# Designing a nanobody against a STAS/SEC14 domain-containing protein

The target, a STAS/SEC14 domain-containing protein from Desulfuromonadales: MSVVFTGTYVEAHSRGEKSLKTAMQLWLEITRVCTEHNCYKVLGIAESTRGMPTLDAVEHQNLFKDLAIDQYYKVAWVELNPEEMTSVRFLETFIRNRGLIHAHLFADVDEARCWLLDESSEQDKNNPTLMPPIDT

The starting nanobody, numbered sequentially along its chain: QVQLQESGGGSVQAGGSLRLSCVASGSISSISIMDWYRQAPGKQRELVAGIFKDIPLSYGDFVKGRFTISRDNAKNTVYLQMDSLKPEDTAVYYCAAILLLGRGGRKQYWGHGTQVTVSS

Folding the sequences together gives this model.
């Protein structure tokens, strides 16, 4: 896996088997890079292994809660393995319907990047559940 | 407030082992991650290992399975077991506690550091 700040967004790459541990490692590193650079636009590019079970929606909700990942993050996700798209689409719908994060699934990297950097899509982030930072 | 106390540093010959300890105290119930960093003279501080919930995480190719992080929740203590030590591991090792806050917030607390010296 790799997570790199590009100057305007954070780009994350992963491949291989999906598990709770690998997802935690990836998202923890995303939070570290995002907070280091004060940038919460994330382009995730995954090449998932065929036949790997999709993390269920509860596992993803718990993961985002544990890492304090919320609507402050704008996430464009690209799944390069077409056989995994149905499972990832279901997860995207669950996440979006519960307002967990501001995320959208794409099959194409250039389309995802365009959406991620489009200021007009930021208006969908006006969710009243967003809270100010607790730090002082 | 969170306070961190490192211990276990010292001098050792190449190929040797050390175990660092970091005891956390204060308002520790909100801590999400415990990390170990190191800083060699003239270099930037670098992340070595972390633990999130009970899941150990290793960083950087330079440790390549030689360093193991673990936690004793009853003692609020995090350990860094360092095996097969090399002279390039010579650095001040710092414990850090990270609170992950919503809306991109993050608060990080540092220990004072413990010196590790590896002689050839």
């Amino acid at each position: 896996m790799s997570v790199v700040f590009t100057g305007t967004y954070v780009e994350a790459h992963s491949r291989g088997e999906k598990s709770l541990k690998t997802a935690m490692q990836l998202w923890l590193e995303i939070t570290r890079v995002c907070t280091e650079h004060n940038c919460y636009k994330v382009l995730g590019i995954a090449e998932s292994t065929r036949g790997m079970p999709t993390l269920d929606a509860v596992e993803h909700q718990n993961l985002f809660k544990d890492l304090a990942i919320d609507q402050y993050y704008k996430v464009a996700w690209v799944e390069l393995n077409p056989e995994e798209m149905t499972s990832v689409r279901f997860l995207e719908t669950f996440i979006r319907n519960r307002g967990l994060i501001h995320a959208h699934l794409f099959a194409d990297v250039d389309e995802a990047r365009c959406w991620l950097l489009d200021e007009s899509s930021e208006q969908d982030k006006n969710n009243p559940t967003l809270m100010p930072p607790i730090d002082t | 407030q969170v306070q961190l106390q490192e211990s276990g540093g010292g001098s050792v010959q190449a190929g040797g082992s050390l175990r660092l300890s970091c005891v956390a105290s204060g308002s520790i119930s909100s801590i999400s991650i415990m990390d170990w960093y190191r800083q060699a003279p003239g270099k930037q501080r670098e992340l070595v290992a972390g633990i999130f919930k009970d899941i150990p995480l290793s960083y950087g190719d330079f440790v390549k399975g030689r360093f193991t992080i673990s936690r004793d929740n009853a003692k609020n203590t995090v350990y860094l077991q360092m095996d097969s030590l090399k002279p390039e591991d010579t650095a001040v090792y710092y414990c850090a506690a990270i609170l992950l806050l919503g809306r991109g917030g993050r608060k990080q607390y540092w220990g004072h550091g413990t010196q590790v010296t590896v002689s050839s």

Every structure and binding effect described here is a computational prediction, not a measurement.

1. What happens when the mutation G104R puts a long, charged side chain into the binder's CDR3 loop? The variant is inferior by the score. Gly104 makes a backbone hydrogen bond to target Tyr40, whereas arginine finds no steady partner. The pose shifts, and binder Arg103 loses its backbone hydrogen bond to target Asp70.

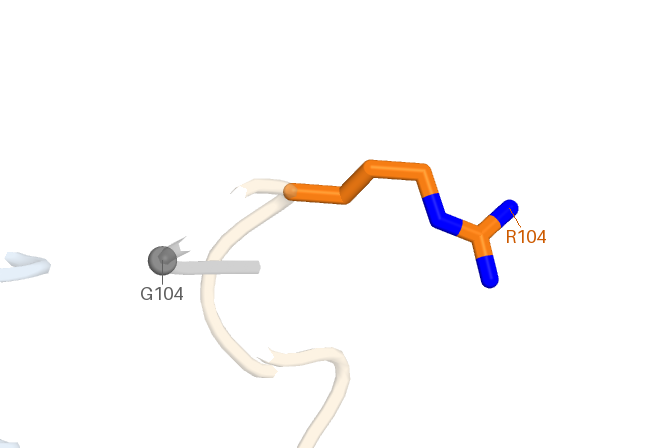
G104R, with the old binder laid onto the new pose, the old residue gray and the new orange; target residues would be blue, but none is close enough to draw. Dashes in these pictures mark polar contacts in a single prediction; the description keeps to bonds found in a majority of the models.

2. How does D35I, in CDR1, fare? By the score it is far inferior to the parent sequence. Binder Asp35 forms a salt bridge with target Arg32, which uncharged isoleucine cannot do. The variant yields no reliable pose, suggesting that this charge pair helps anchor the complex.

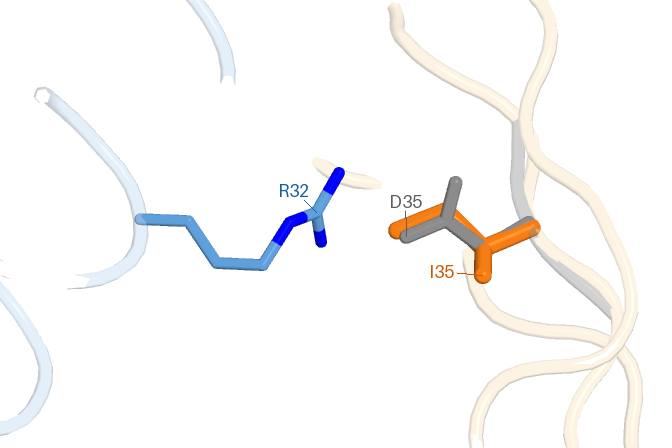
D35I, with the variant laid onto the earlier design's pose, beside target Arg32.

3. What about neutral glutamine in CDR3, through G104Q? This step is inferior by the score. The bond to target Tyr40 goes, the pose moves, and the links from binder Asp35 to target Arg32 and binder Arg103 to target Asp70 break. Since charged and neutral replacements both suffer, the loop probably needs glycine's small size or flexibility here.

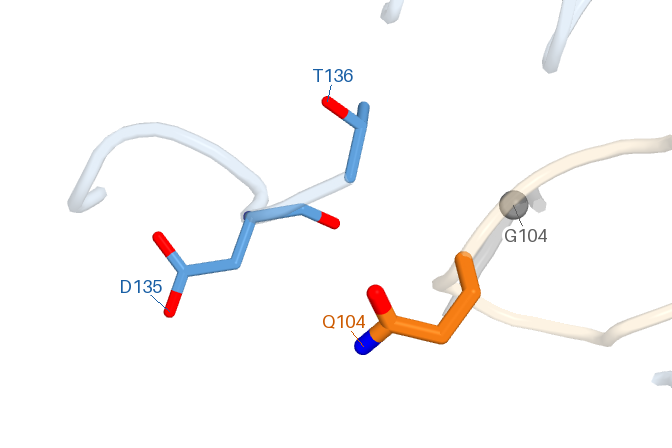
G104Q, with the old binder laid onto the new pose, near target Asp135 and Thr136.

4. What does one extra methyl group do, with S58T in CDR2? The variant is superior by the score and becomes the parent sequence. Neither serine nor threonine steadily touches the target. However, binder Phe52 now reaches target Leu63, binder Tyr59 packs against and hydrogen-bonds to target Glu29, and binder Arg106 no longer sits near the like-charged target Arg32. Branched threonine may help indirectly by steadying its strand.

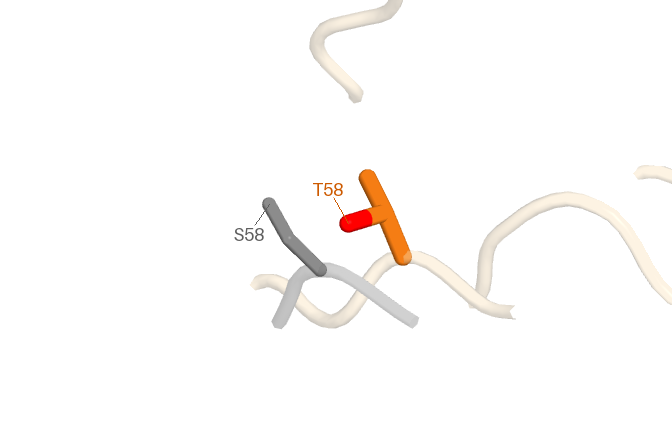
S58T, with no target residue close enough to draw.

5. Can leucine stand in for an aromatic ring in CDR2, as in F52L? The score rates it inferior. Binder Phe52 lies against target Met24, Leu28, Leu63, Asp66 and Leu67. Leucine retains only Met24 and Leu67, and the pose shifts. It is still hydrophobic, but seems too small to span this largely nonpolar patch.

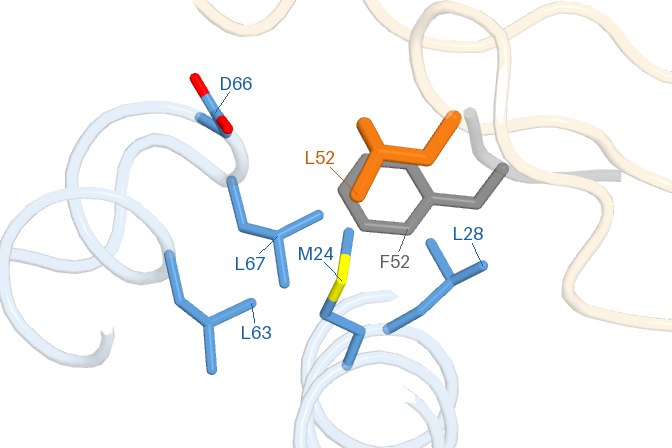
F52L among target Met24, Leu28, Leu63, Asp66 and Leu67.

6. And what of small, polar serine, with F52S? This mutation is far inferior by the score. Serine merely grazes target Met24, the pose changes, and binder Tyr59 lets go of target Glu29. The order of phenylalanine, then leucine, then serine suggests that this site rewards a broad hydrophobic surface.

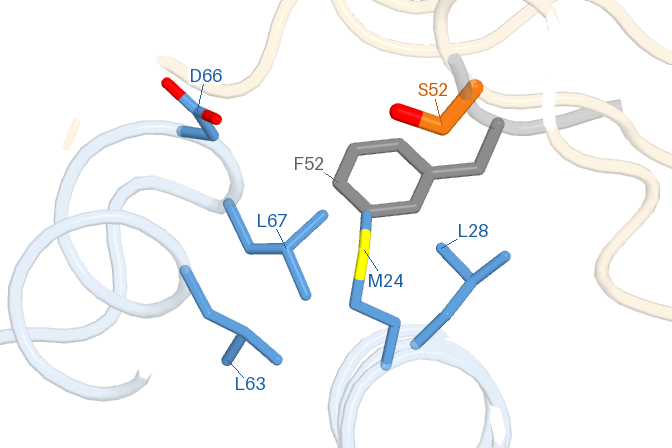
F52S with target Met24, Leu28, Leu63, Asp66 and Leu67.

7. Are two positive side chains interchangeable in CDR2, as K53R would have them? By the score, arginine is inferior. It preserves binder Lys53's salt bridge with target Asp66 but not its packing against target Met24. The contacts with target Leu63 and Glu29 gained in step 4 also disappear, so shape appears to matter alongside charge.

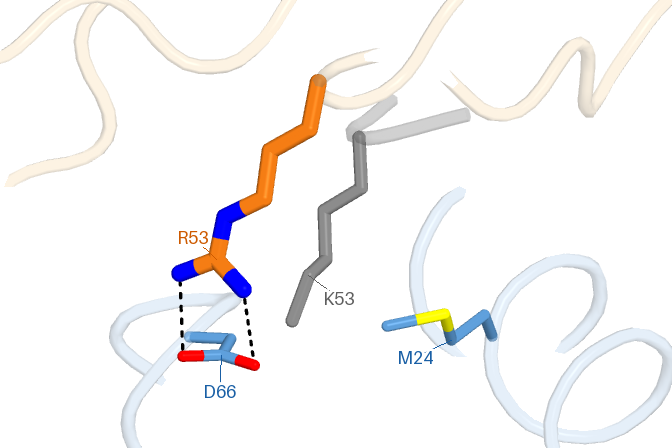
K53R beside target Met24 and Asp66.

8. How does a larger hydrophobic residue do in CDR3, with L100F? It comes out far inferior by the score. Binder Leu100 rests on target Thr31 and Leu67, and phenylalanine adds Leu28 and Ala68. Meanwhile, binder Lys53 leaves target Met24 and binder Tyr59 leaves target Glu29. The ring may crowd the interface, gaining local contact at the expense of the wider fit.

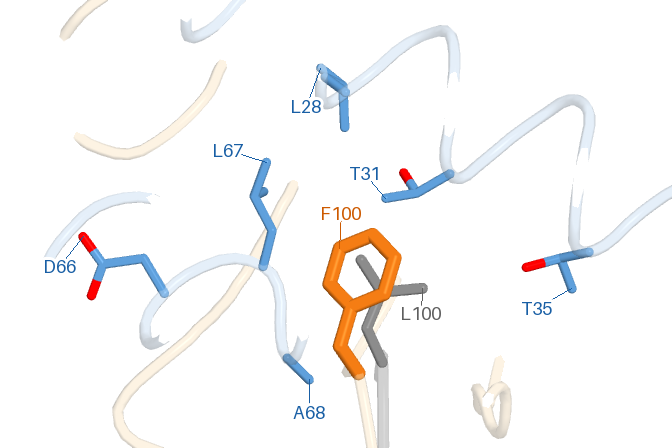
L100F among target Leu28, Thr31, Leu67 and Ala68.

9. What follows from placing an acid in CDR2 through Y59D? The score finds the variant far inferior. Binder Tyr59 hydrogen-bonds to target Glu29 and Arg32 and packs against Glu29, while aspartate holds neither. The pose shifts, bringing binder Arg106 back near the positive target Arg32.

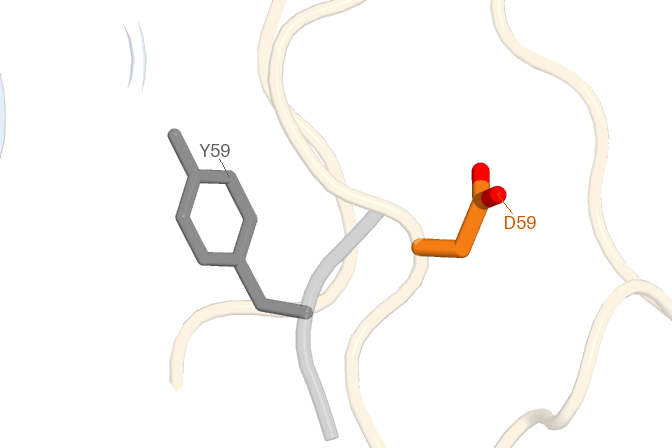
Y59D, with the old binder laid onto the new pose and no target residue close enough to draw.

10. Does uncharged asparagine, in Y59N, behave differently? It too is far inferior by the score. It only brushes target Glu29 and Arg32, and binder Phe52, Lys53 and Leu100 each lose some packing. Both replacements are polar but short, so tyrosine's reach and ring are probably what count.

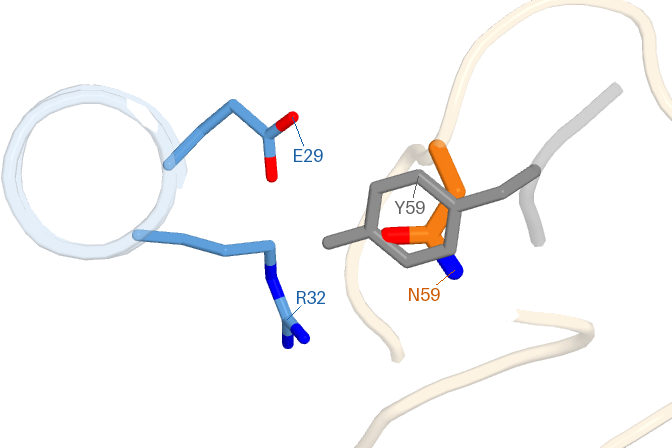
Y59N, with the old binder laid onto the new pose, near target Glu29 and Arg32.

11. What does an aromatic ring do in CDR3 with L101Y? The variant is about level with the parent sequence by the score, and is not kept. Leucine and tyrosine both make only glancing contact with target Ala68, though binder Phe52 slips from target Leu63. A position so marginal to the interface plausibly has room for either.

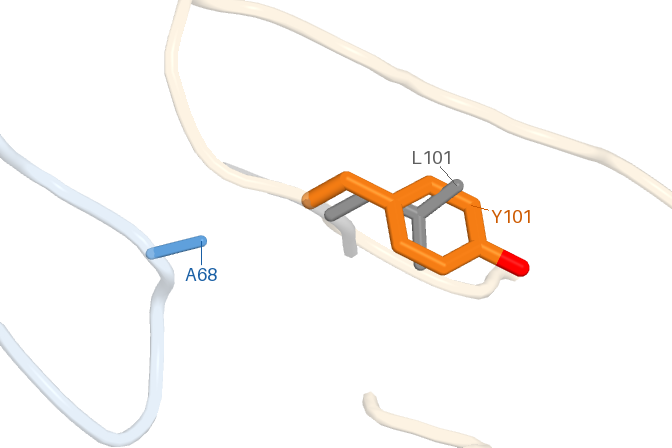
L101Y next to target Ala68.

12. What is the effect of giving the next CDR3 residue a side chain, with G102N? The result is inferior by the score. Asparagine, like glycine, just skims target Ala68 and Asp70, so local contacts do not explain the decline. Farther away, binder Phe52 loses target Leu63 and binder Tyr59 loses target Glu29, perhaps because the loop settles differently.

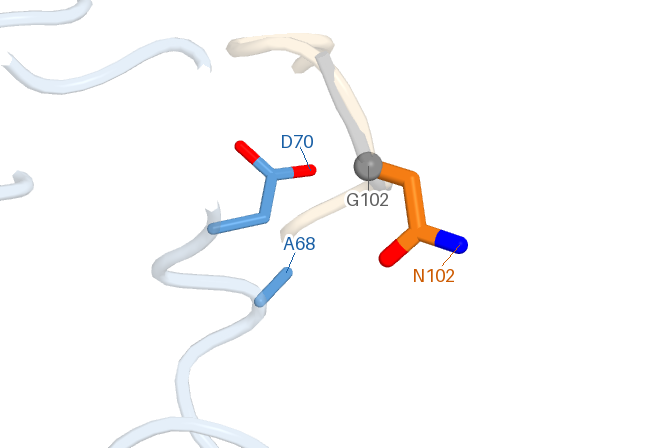
G102N near target Ala68 and Asp70.

13. How does the binder respond to L57S in CDR2? By the score, this step is inferior. Binder Leu57 packs against target Gln25 and Leu28, which serine hardly reaches, and the hydrogen bond from binder Tyr59 to target Glu29 also goes. Leucine's nonpolar bulk seems to help seat CDR2 on this helix.

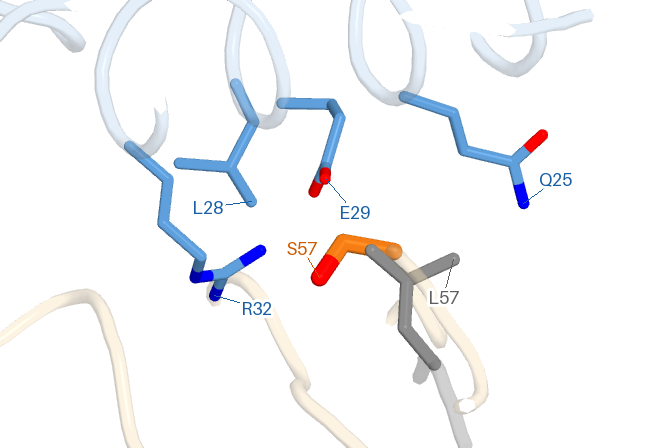
L57S with target Gln25, Leu28, Glu29 and Arg32.

14. What happens when G105P swaps flexible glycine for rigid proline in CDR3? The variant is superior by the score and takes over as the parent sequence. Glycine has no lasting contact, but proline packs against target Tyr40. The pose shifts: binder Ile33 gains target Thr31, and binder Leu57 gains target Met24 and a backbone hydrogen bond to Gln25, while binder Phe52, Lys53 and Ile55 give up some packing. Proline rings suit aromatic partners, and a stiffer loop may also help.

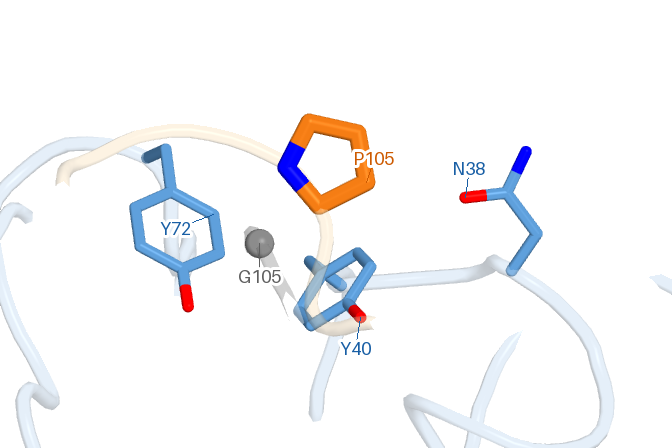
G105P beside target Asn38, Tyr40 and Tyr72.

15. How does unbranched methionine compare in CDR3, with I98M? It is inferior by the score. Binder Ile98 lies against target Arg32 and Thr35, and methionine adds Thr31, which binder Ile33 loses. Binder Arg106 also replaces Arg103 as the salt-bridge partner of target Asp70. These exchanges leave the cause unclear, though stiffer isoleucine may support the loop better.

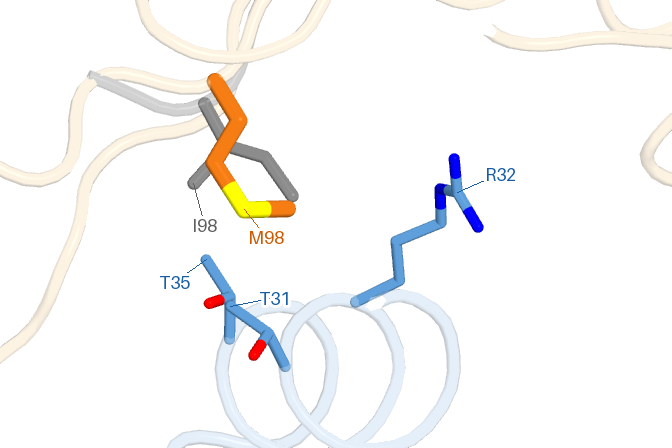
I98M with target Thr31, Arg32 and Thr35.

16. What does a positive charge do in CDR2 through L57K? The score places it far inferior to the parent sequence. Lysine keeps the backbone hydrogen bond to target Gln25 and contact with Leu28, but sheds leucine's packing on Met24 and Gln25. The pose moves, and target Arg32 loses both its salt bridge with binder Asp35 and its contact with binder Leu47. Together with serine, this suggests a preference for a hydrophobic side chain.

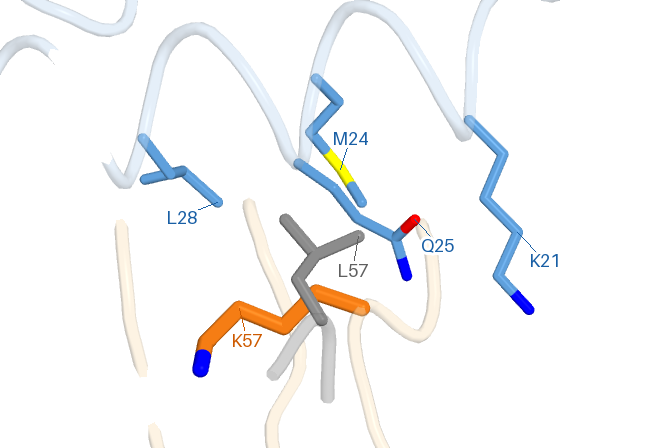
L57K among target Lys21, Met24, Gln25 and Leu28.

17. What comes of removing a charge from CDR3 with R106N? The mutation is superior by the score and is kept. Like arginine, asparagine packs against target Thr35 and makes a backbone hydrogen bond to Tyr40. It gives up packing on Tyr40 but adds a hydrogen bond to Thr35. Elsewhere, binder Tyr59 regains its hydrogen bond to target Arg32, while binder Leu57 loses target Gln25 and Leu28. A short, neutral amide seems well matched to the threonine hydroxyl.

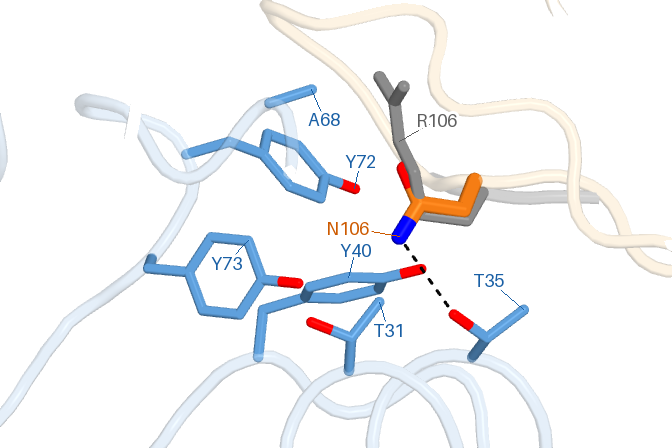
R106N with target Thr31, Thr35, Tyr40 and Tyr72.

The best design combines S58T, G105P and R106N. It is far superior to the start by the score, and its interface is predicted with confidence.

Its sequence is: QVQLQESGGGSVQAGGSLRLSCVASGSISSISIMDWYRQAPGKQRELVAGIFKDIPLTYGDFVKGRFTISRDNAKNTVYLQMDSLKPEDTAVYYCAAILLLGRGPNKQYWGHGTQVTVSS

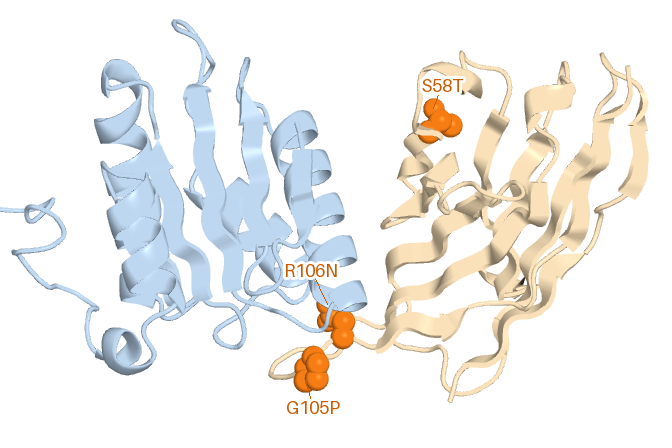
The whole final complex, with the target pale blue, the binder pale orange and the side chains that differ from the start as orange spheres.

What does this target want from a binder? The predictions favor an acidic Asp35 and a long, aromatic Tyr59 to hold target Arg32, with binder Leu47 and Ile98 packed alongside. The target's nonpolar patch of Met24, Leu28 and Leu67 calls for the binder's broad Phe52 ring, supported by leucines at 57 and 100, while binder Lys53 pairs with target Asp66. In CDR3, the predictions favor Pro105 against target Tyr40 and Tyr72, a neutral Asn106 bonding to target Thr35, and glycines at 102 and 104 flanking Arg103, whose backbone hydrogen bond reaches target Asp70. Threonine at binder position 58 appears to help indirectly.

The computed results argue against removing the binder's charge at 35, shrinking 52 or 59, making 57 polar, or adding bulk at 100, 102 or 104. Even the mild swaps K53R and I98M are disfavored, and extra contact at one residue does not ensure stronger predicted binding.